# Fitting a minibinder to a mixed surface on RNA pyrophosphohydrolase

This site on RNA pyrophosphohydrolase posed a problem of mixed chemistry. Aromatic rings, prolines and aliphatic side chains lay among lysines, arginines and acidic residues, so a binder had to cover the nonpolar surface while leaving each nearby charge with either a partner or access to water. All structures and binding effects described here were computed, not measured, and may be mistaken.

Target sequence: MEKKRYRPNVAAIVLSSNYPKKVEFFIAARSDVPDSWQFPQGGIDKGESPKEALLRELKEEIGTDKIEIIAEFPEWVSYDFPKKIAKKMYPYDGQTQKYFLVKLKPEAKIDLDTKEPEFNDYKFVPYKDLFHYVTFFKRPVYKKVLEYFKKEGYF

Starting minibinder, 81 residues: MVDRFDYTKKINGKKAEVSVSVDELIIRYEGRVFRYDAETGESNFEELLKTEGELRVFLELVQQAQLVRKDPEILEELASN

Predicted starting complex, target first:
């Protein structure tokens, strides 16, 4: 069987600096798709480790890399592109994503006014309210990853 | 047993009707029908989508469909919300 090639990506589940006393999750509204709230994410560049990409993407997207890594989701979460889209995405047949649970350090300052803004708004919300902002709790991937961290006792 | 989950979401500020099963993803959006066959990997997305942002959202829905195919119990979890 031919081995599929996946474009590597990182995603960050960012807790406020009040963790663990307060459990609040960063979500941000995409500039390019109104009403679409998500966790920060981005591609891993050639020669970067996942942790290096995590810090770079956070700085680029939310203006700070002042974080503490709390945990990693134990698997990479992959999906395949539809066949015709995969031809446009050559050499990649799909995407694979490494999830990190992180906390902001007290000195971290969020600034969405970056060079090429990815997001135009953000909030910190408790776990129970993530569903109200919404479509990403209906995304099976976010639910799978968050339930793992909850089961493991992080929140 | 739940075999299909239907919901709505906004894509680019506009309403999309999404239907997902173990076999397929169907999206009704902007007067068009977009299809992804989870068994074969075929879709009609690439010629019908106008923006990179729309493609990103549709690919996220493809990911959902592939998870549903791998673990059909996800349909019951979606329906129980």
């Amino acid at each position: 069987m031919e081995k599929k090639r996946y474009r590597p990506n990182v995603a960050a589940i960012v807790l406020s600096s009040n963790y663990p006393k307060k459990v609040e999750f960063f979500i941000a509204a995409r500039s390019d798709v109104p009403d679409s709230w998500q966790f920060p994410q981005g591609g891993i560049d050639k020669g970067e480790s996942p942790k290096e990409a995590l810090l770079r993407e956070l700085k680029e997207e939310i203006g700070t890399d002042k974080i503490e890594i709390i945990a990693e989701f134990p698997e990479w979460v992959s999906y395949d592109f539809p066949k015709k889209i995969a031809k446009k995405m050559y050499p990649y047949d799909g995407q694979t994503q490494k999830y990190f649970l992180v906390k902001l350090k007290p000195e971290a300052k969020i600034d969405l006014d970056t060079k090429e803004p990815e997001f135009n708004d953000y909030k910190f919300v408790p776990y129970k309210d993530l569903f109200h902002y919404v479509t990403f709790f209906k995304r099976p991937v976010y639910k799978k990853v968050l339930e793992y961290f909850k089961k493991e006792g992080y929140f | 047993m739940v075999d299909r989950f239907d919901y709505t979401k906004k894509i680019n500020g506009k309403k999309a009707e999404v239907s997902v099963s173990v076999d397929e993803l169907i999206i009704r959006y902007e007067g068009r029908v977009f299809r992804y066959d989870a068994e074969t990997g075929e879709s009609n997305f690439e010629e019908l989508l106008k923006t990179e942002g729309e493609l990103r959202v549709f690919l996220e829905l493809v990911q959902q469909a592939q998870l549903v195919r791998k673990d059909p119990e996800i349909l019951e979890e979606l329906a129980s919300n």

In the starting model, the binder's first helix ran across the site. Its Leu55 and Leu59 lay against a patch formed by the target's Tyr79, Phe81, Pro82 and Ile85. Binder Arg56 formed salt bridges with target Asp32 and Glu118, and binder Glu60 paired with target Arg30. Alongside the helix, a binder loop hydrogen-bonded to target Lys83. Each candidate was made from the current lead, initially the starting design, and compared with it.

## The first helix and its surroundings

Leu49Ile left the design about as likely to bind as before, by the model. Neither side chain made lasting contact with the target from this loop position. Elsewhere, binder Lys9 and Glu60 settled against target Phe137, and binder Val57 left target Val33. These shifts brought no clear benefit, and the mutation was not kept.

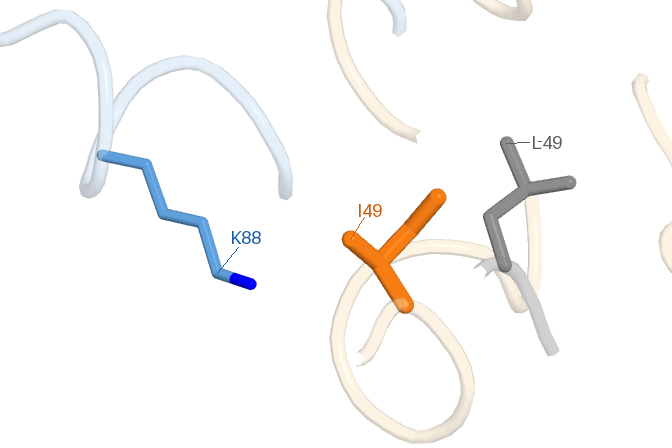
Leu49Ile is shown with the old side chain in gray, the new one in orange and target Lys88 in blue. In every panel, a dashed line is a polar contact in that particular model; the text follows the consensus of the predictions, so the two can differ.

Gln64Arg made binding far less likely in the model. The glutamine, on the first helix, had only grazed target Lys138 and Pro140, and with arginine the binder could not be placed reliably. A positive charge so near target Lys138 and Arg139 may have been repelled.

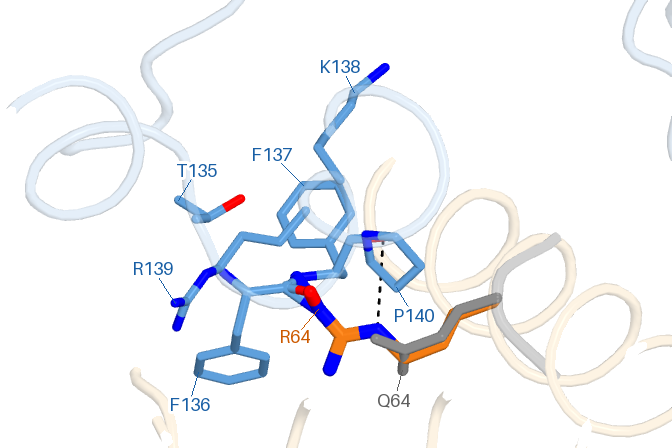
Gln64Arg is shown beside the target stretch from Thr135 to Pro140.

With Leu67Val, the model judged the design less likely to bind. Leucine had rested on target Pro140, whereas the valine candidate gave no dependable bound arrangement. Valine is shorter and less suited to a helix, so lost reach or a less stable first helix could have been responsible.

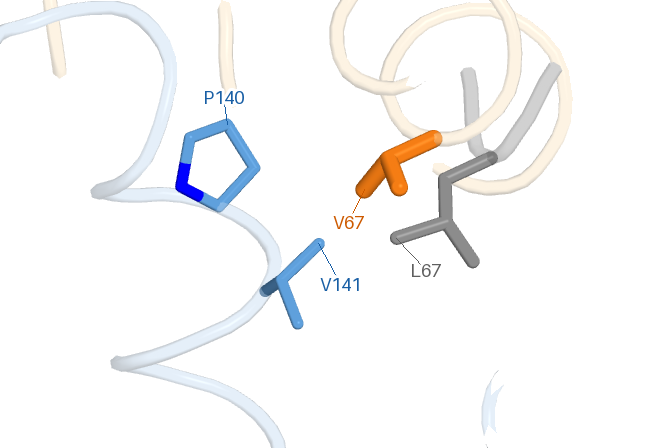
Leu67Val is shown with target Pro140 and Val141.

Glu76Asp was more likely to bind, by the model, and became the current lead. Neither acid touched the target consistently from this position on the second helix. Elsewhere, binder Gln64 gained a hydrogen bond to the backbone of target Phe136, binder Lys9 and Glu60 met target Phe137, and binder Val57 lost target Val33. Apart from the hydrogen bond, the same shifts had accompanied the neutral Leu49Ile. Any benefit was probably indirect, and the contacts did not show how the shorter side chain produced it.

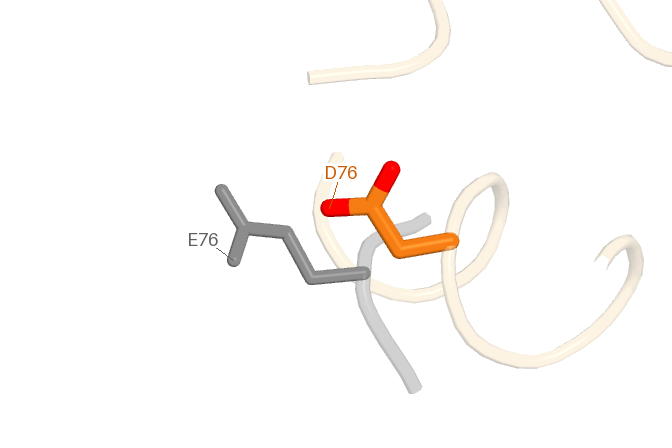
Glu76Asp is shown with no target residue near enough to be drawn.

## The patch around target Ile85

The model rated Leu55Ile far less likely to bind than the current lead. Leucine had reached from the first helix to target Ile85, and its isomer left the binder without a reliable placement. Isoleucine is similarly hydrophobic but branches next to the backbone, which suggested that side-chain shape mattered here.

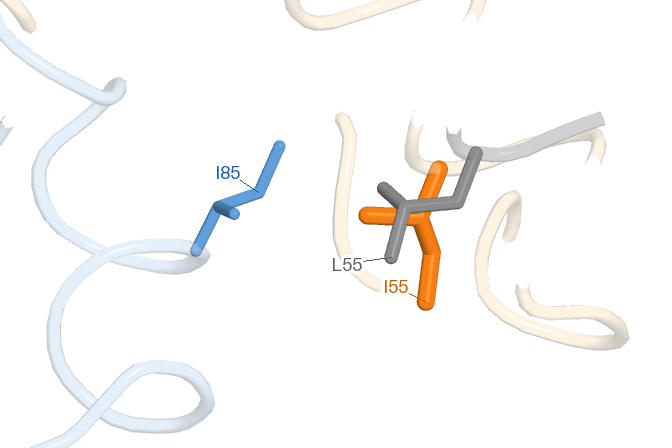
Leu55Ile is shown next to target Ile85.

Phe45Gly made no appreciable difference to the modelled likelihood of binding and was not carried forward. Removing the ring ended this loop residue's contact with target Ile85, but binder Glu46 and Leu59 came up against that side chain instead. Binder Ser43 traded its contact with target Pro82 for a backbone hydrogen bond to target Lys84, and binder Gln64 lost its bond to target Phe136. The new contacts may have offset the losses.

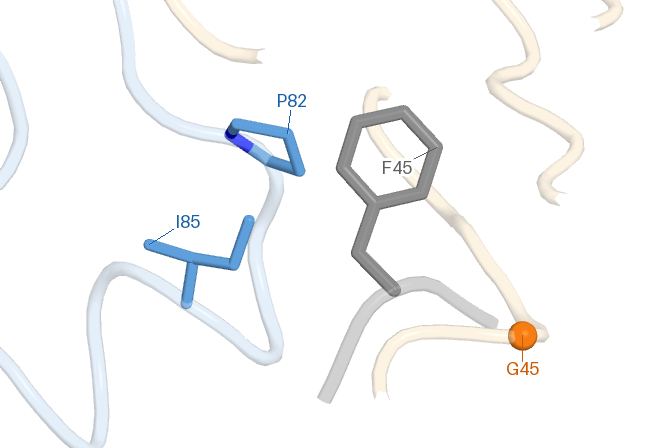
Phe45Gly is shown with target Pro82 and Ile85.

Phe45Ser came out less likely to bind in the model. As with glycine, position 45 lost target Ile85 while binder Leu59 gained it, and binder Ser43 and Gln64 lost their contacts with target Pro82 and Phe136, respectively. This time, however, the loop formed no replacement contacts. Glycine's greater backbone freedom may have allowed an adjustment that serine could not make.

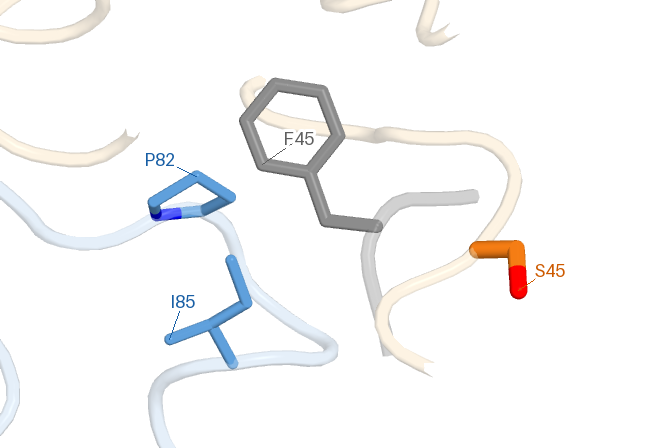
Phe45Ser is shown with target Pro82 and Ile85.

For Leu55Glu, predicted binding became far less likely. The leucine's nonpolar contact with target Ile85 gave way to a complex too uncertain to interpret. Burying a carboxylate there would probably be costly, even with target Lys88 nearby. Taken with the isoleucine result, this suggested that the position needed both leucine's shape and its nonpolar character.

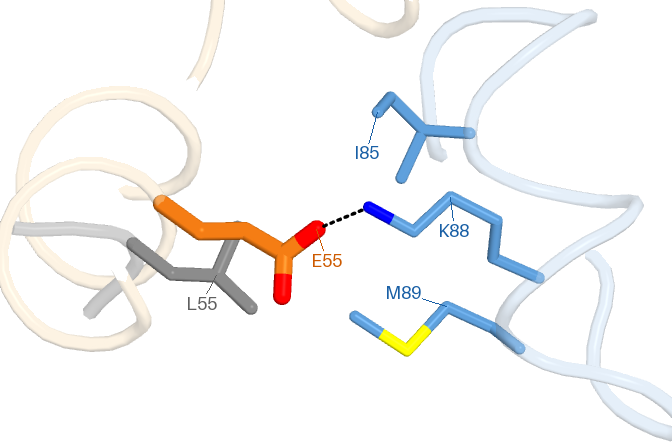
Leu55Glu is shown among target Ile85, Lys88 and Met89.

## The aromatic pair, target Phe136 and Phe137

Gln64Arg, now made in the design carrying Asp76, was far less likely to bind, by the model. In the current lead, the glutamine had hydrogen-bonded to the backbone of target Phe136 and leaned on target Phe137. Arginine again produced no trustworthy placement. The same result in both backgrounds supported the inference that a long, positive side chain was a poor match for rings flanked by basic residues.

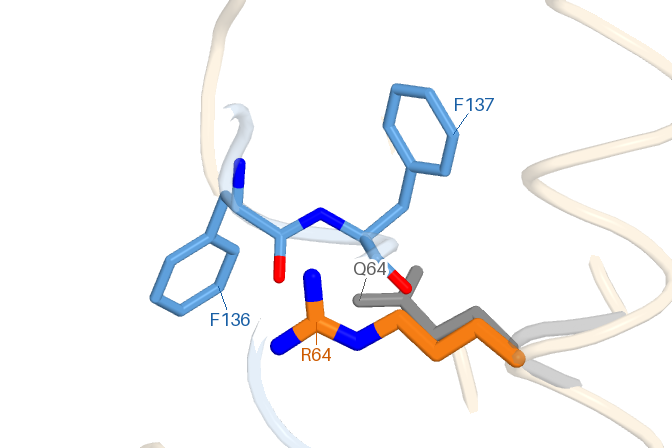
Gln64Arg is shown with target Phe136 and Phe137.

Gln64Phe made the design more likely to bind in the model and joined Asp76 in the current lead. The ring gave up glutamine's hydrogen bond but lay against target Phe136, Phe137 and Pro140. Covering this aromatic and proline surface with an uncharged ring plausibly outweighed the lost bond. Farther away, binder Lys9 moved from target Phe137 to Val33, binder Asn12 gained a backbone-to-backbone hydrogen bond with target Asp32, and binder Gln66 lost contact with target Tyr79.

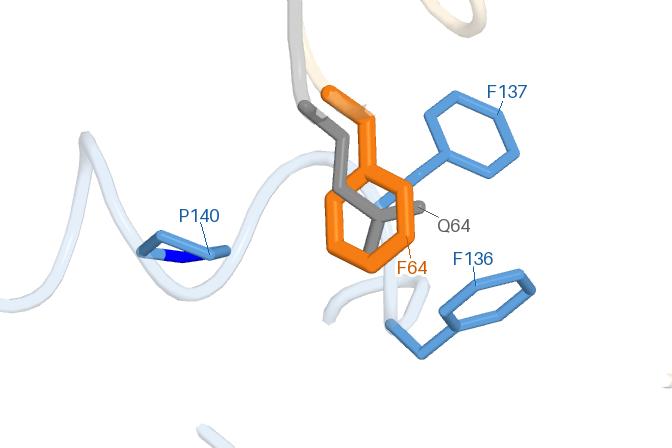
Gln64Phe is shown with target Phe136, Phe137 and Pro140.

## The surfaces around target Pro82 and Pro140

Val62Ile lowered the modelled likelihood of binding. Both side chains touched target Pro82 from the first helix, but with isoleucine, binder Leu59 no longer did. The salt bridge from binder Glu42 to target Lys83 also disappeared, as did a hydrogen bond from binder Lys9 to the backbone of target Asp35. The extra carbon may have crowded a spot that valine already filled.

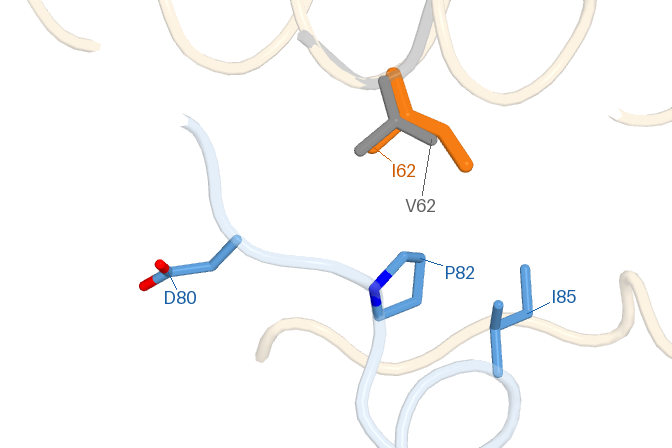
Val62Ile is shown near target Asp80, Pro82 and Ile85.

By the model, Ile74Leu was about as likely to bind as the current lead, which stayed in place. Either isomer reached target Pro140 from the second helix. Binder Leu67 picked up contact with that proline, while binder Lys9 gained target Phe137 and lost its bond to target Asp35. This position seemed more tolerant of altered branching than binder position 55.

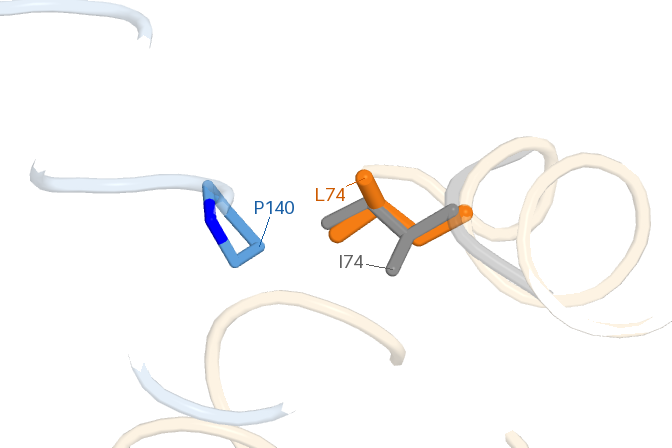
Ile74Leu is shown beside target Pro140.

Leu59Val left the candidate far less likely to bind, according to the model. Leucine had spanned target Tyr79, Phe81 and Pro82, and valine kept the aromatic contacts but lost the proline. Binder Phe45 moved onto target Pro82 and binder Lys9 onto target Phe137, while the hydrogen bonds from binder Lys9 and Asn12 to target Asp35 and Asp32 were lost. Leucine's reach was probably needed to seat the first helix on this patch.

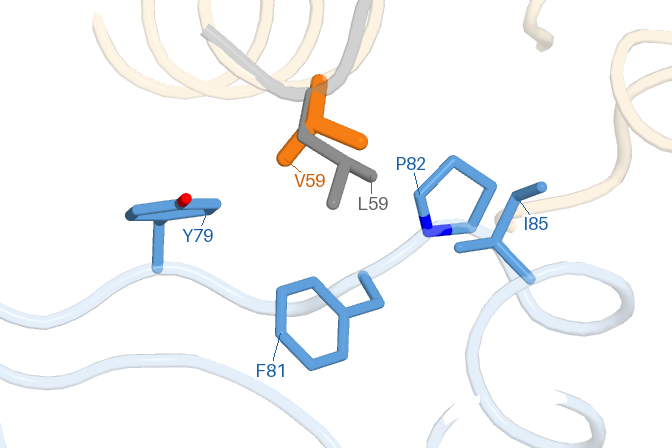
Leu59Val is shown with target Tyr79, Phe81, Pro82 and Ile85.

With Gln63Pro, modelled binding was far less likely. Proline still touched target Tyr79, as glutamine had, but it lacks a backbone amide hydrogen and probably distorted the first helix. Binder Lys9 and Asn12 lost contacts with target Asp32, Val33 and Asp35. New contacts from binder Val57, Gln66 and Leu67 to target Val33, Tyr79 and Pro140, respectively, did not compensate.

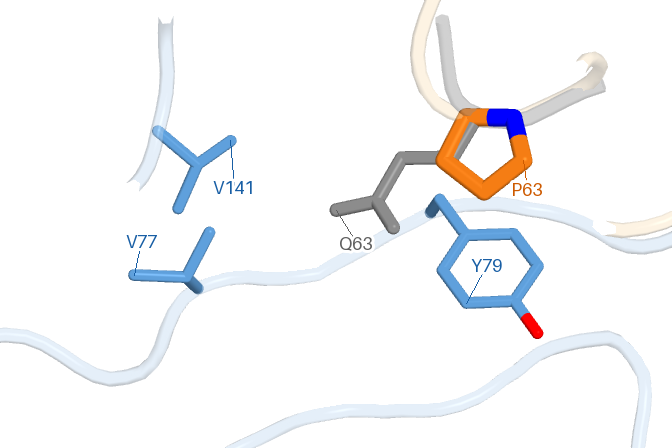
Gln63Pro is shown with target Val77, Tyr79 and Val141.

## Target Arg30, Lys138 and the flanking loops

Glu60Asp left the predicted chance of binding essentially unchanged and was not adopted. The shorter acid on the first helix kept the salt bridges to target Arg30 and Lys138 and the contact with target Phe137. Binder Lys9 and Val57 gained target Phe137 and Val33, respectively, while binder Asn12 lost its bond to target Asp32. Either side-chain length apparently brought the charge close enough.

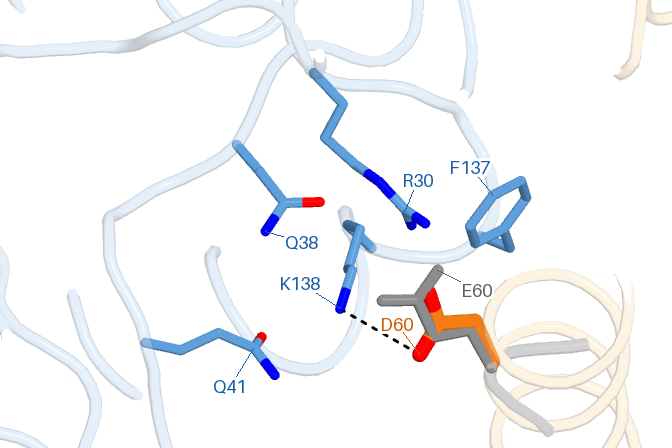
Glu60Asp is shown among target Arg30, Gln38, Gln41, Phe137 and Lys138.

The Tyr36Leu candidate was less likely to bind, by the model. Leucine retained tyrosine's contact with target Pro82 from the fourth strand. In the adjoining binder loop, however, Thr40 and Gly41 lost their backbone hydrogen bonds to target Lys83, and Ser43 came away from target Pro82. The larger, flat tyrosine may have held that loop in position.

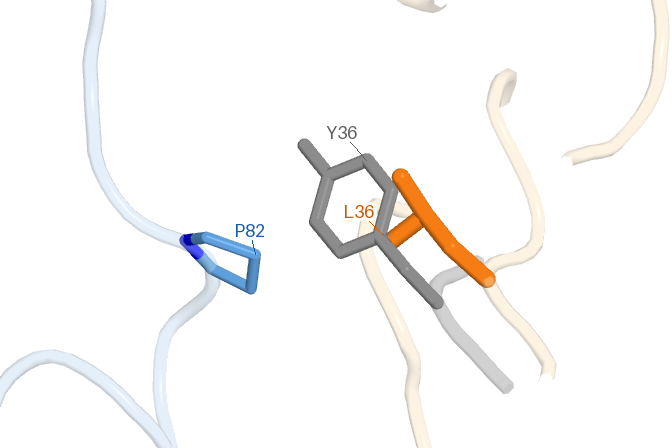
Tyr36Leu is shown next to target Pro82.

Glu60Leu sharply reduced the likelihood of binding in the model. Leucine lay against target Phe137 and Lys138 but could not replace the salt bridges to target Arg30 and Lys138. Binder Lys9 exchanged its bond to target Asp35 for contact with target Phe137, and binder Leu67 gained target Pro140. Since aspartate had been tolerated, negative charge appeared to be the essential feature at binder position 60.

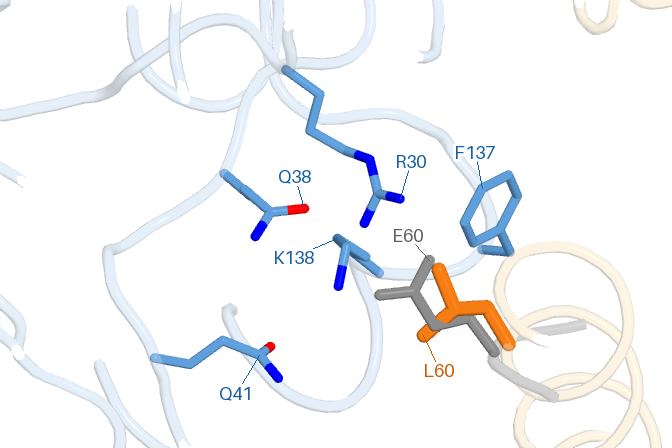
Glu60Leu is shown among target Arg30, Gln38, Gln41, Phe137 and Lys138.

The model found Lys9Met more likely to bind, and it became the current lead. From the first strand, lysine had touched target Val33 and hydrogen-bonded to the backbone of target Pro34 and Asp35. Methionine kept only the valine contact. Binder Val57 also met target Val33, binder Leu59 gained target Met89, and binder Glu46 left target Lys88. An uncharged chain may have been easier to bury here, enough to outweigh the lost hydrogen bonds.

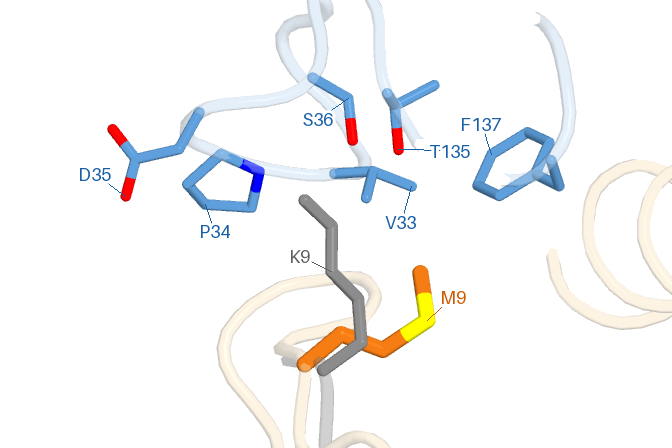
Lys9Met is shown with target Val33, Pro34, Asp35, Ser36, Thr135 and Phe137.

## The whole interface

The best design overall carried Lys9Met/Gln64Phe/Glu76Asp. By the model, it was far more likely to bind than the starting design, and its interface was predicted with confidence.

Final sequence: MVDRFDYTMKINGKKAEVSVSVDELIIRYEGRVFRYDAETGESNFEELLKTEGELRVFLELVQFAQLVRKDPEILDELASN

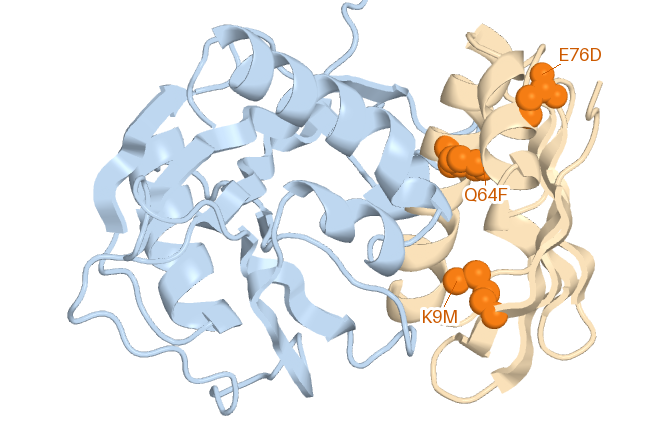
The final complex is shown with the target in pale blue, the binder in pale orange and the side chains changed by Lys9Met/Gln64Phe/Glu76Asp as orange spheres.

The predictions favored an unbroken first helix that linked two nonpolar patches on the target. On the patch running from target Tyr79 to Met89, they preferred leucine at binder positions 55 and 59 and the compact valine at 62, with binder Tyr36 apparently supporting the loop bonded to target Lys83. On target Phe136, Phe137 and Pro140, they favored phenylalanine at binder position 64, backed by leucine at 67 and either isoleucine or leucine at 74. Methionine was preferred to lysine at binder position 9, beside target Val33, while the advantage of binder Asp76 remained unexplained.

Among the charges, the predictions called for an acid of either length at binder position 60, facing target Arg30 and Lys138. The final model also paired binder Arg56 with target Asp32 and Glu118, and binder Glu77 with target Lys143, though neither position was varied. In the binder, the predictions argued against arginine at 64, an acid at 55, a hydrocarbon side chain at 60, proline at 63, leucine at 36, serine at 45, extra bulk at 62, and β-branched replacements for the interface leucines of the first helix.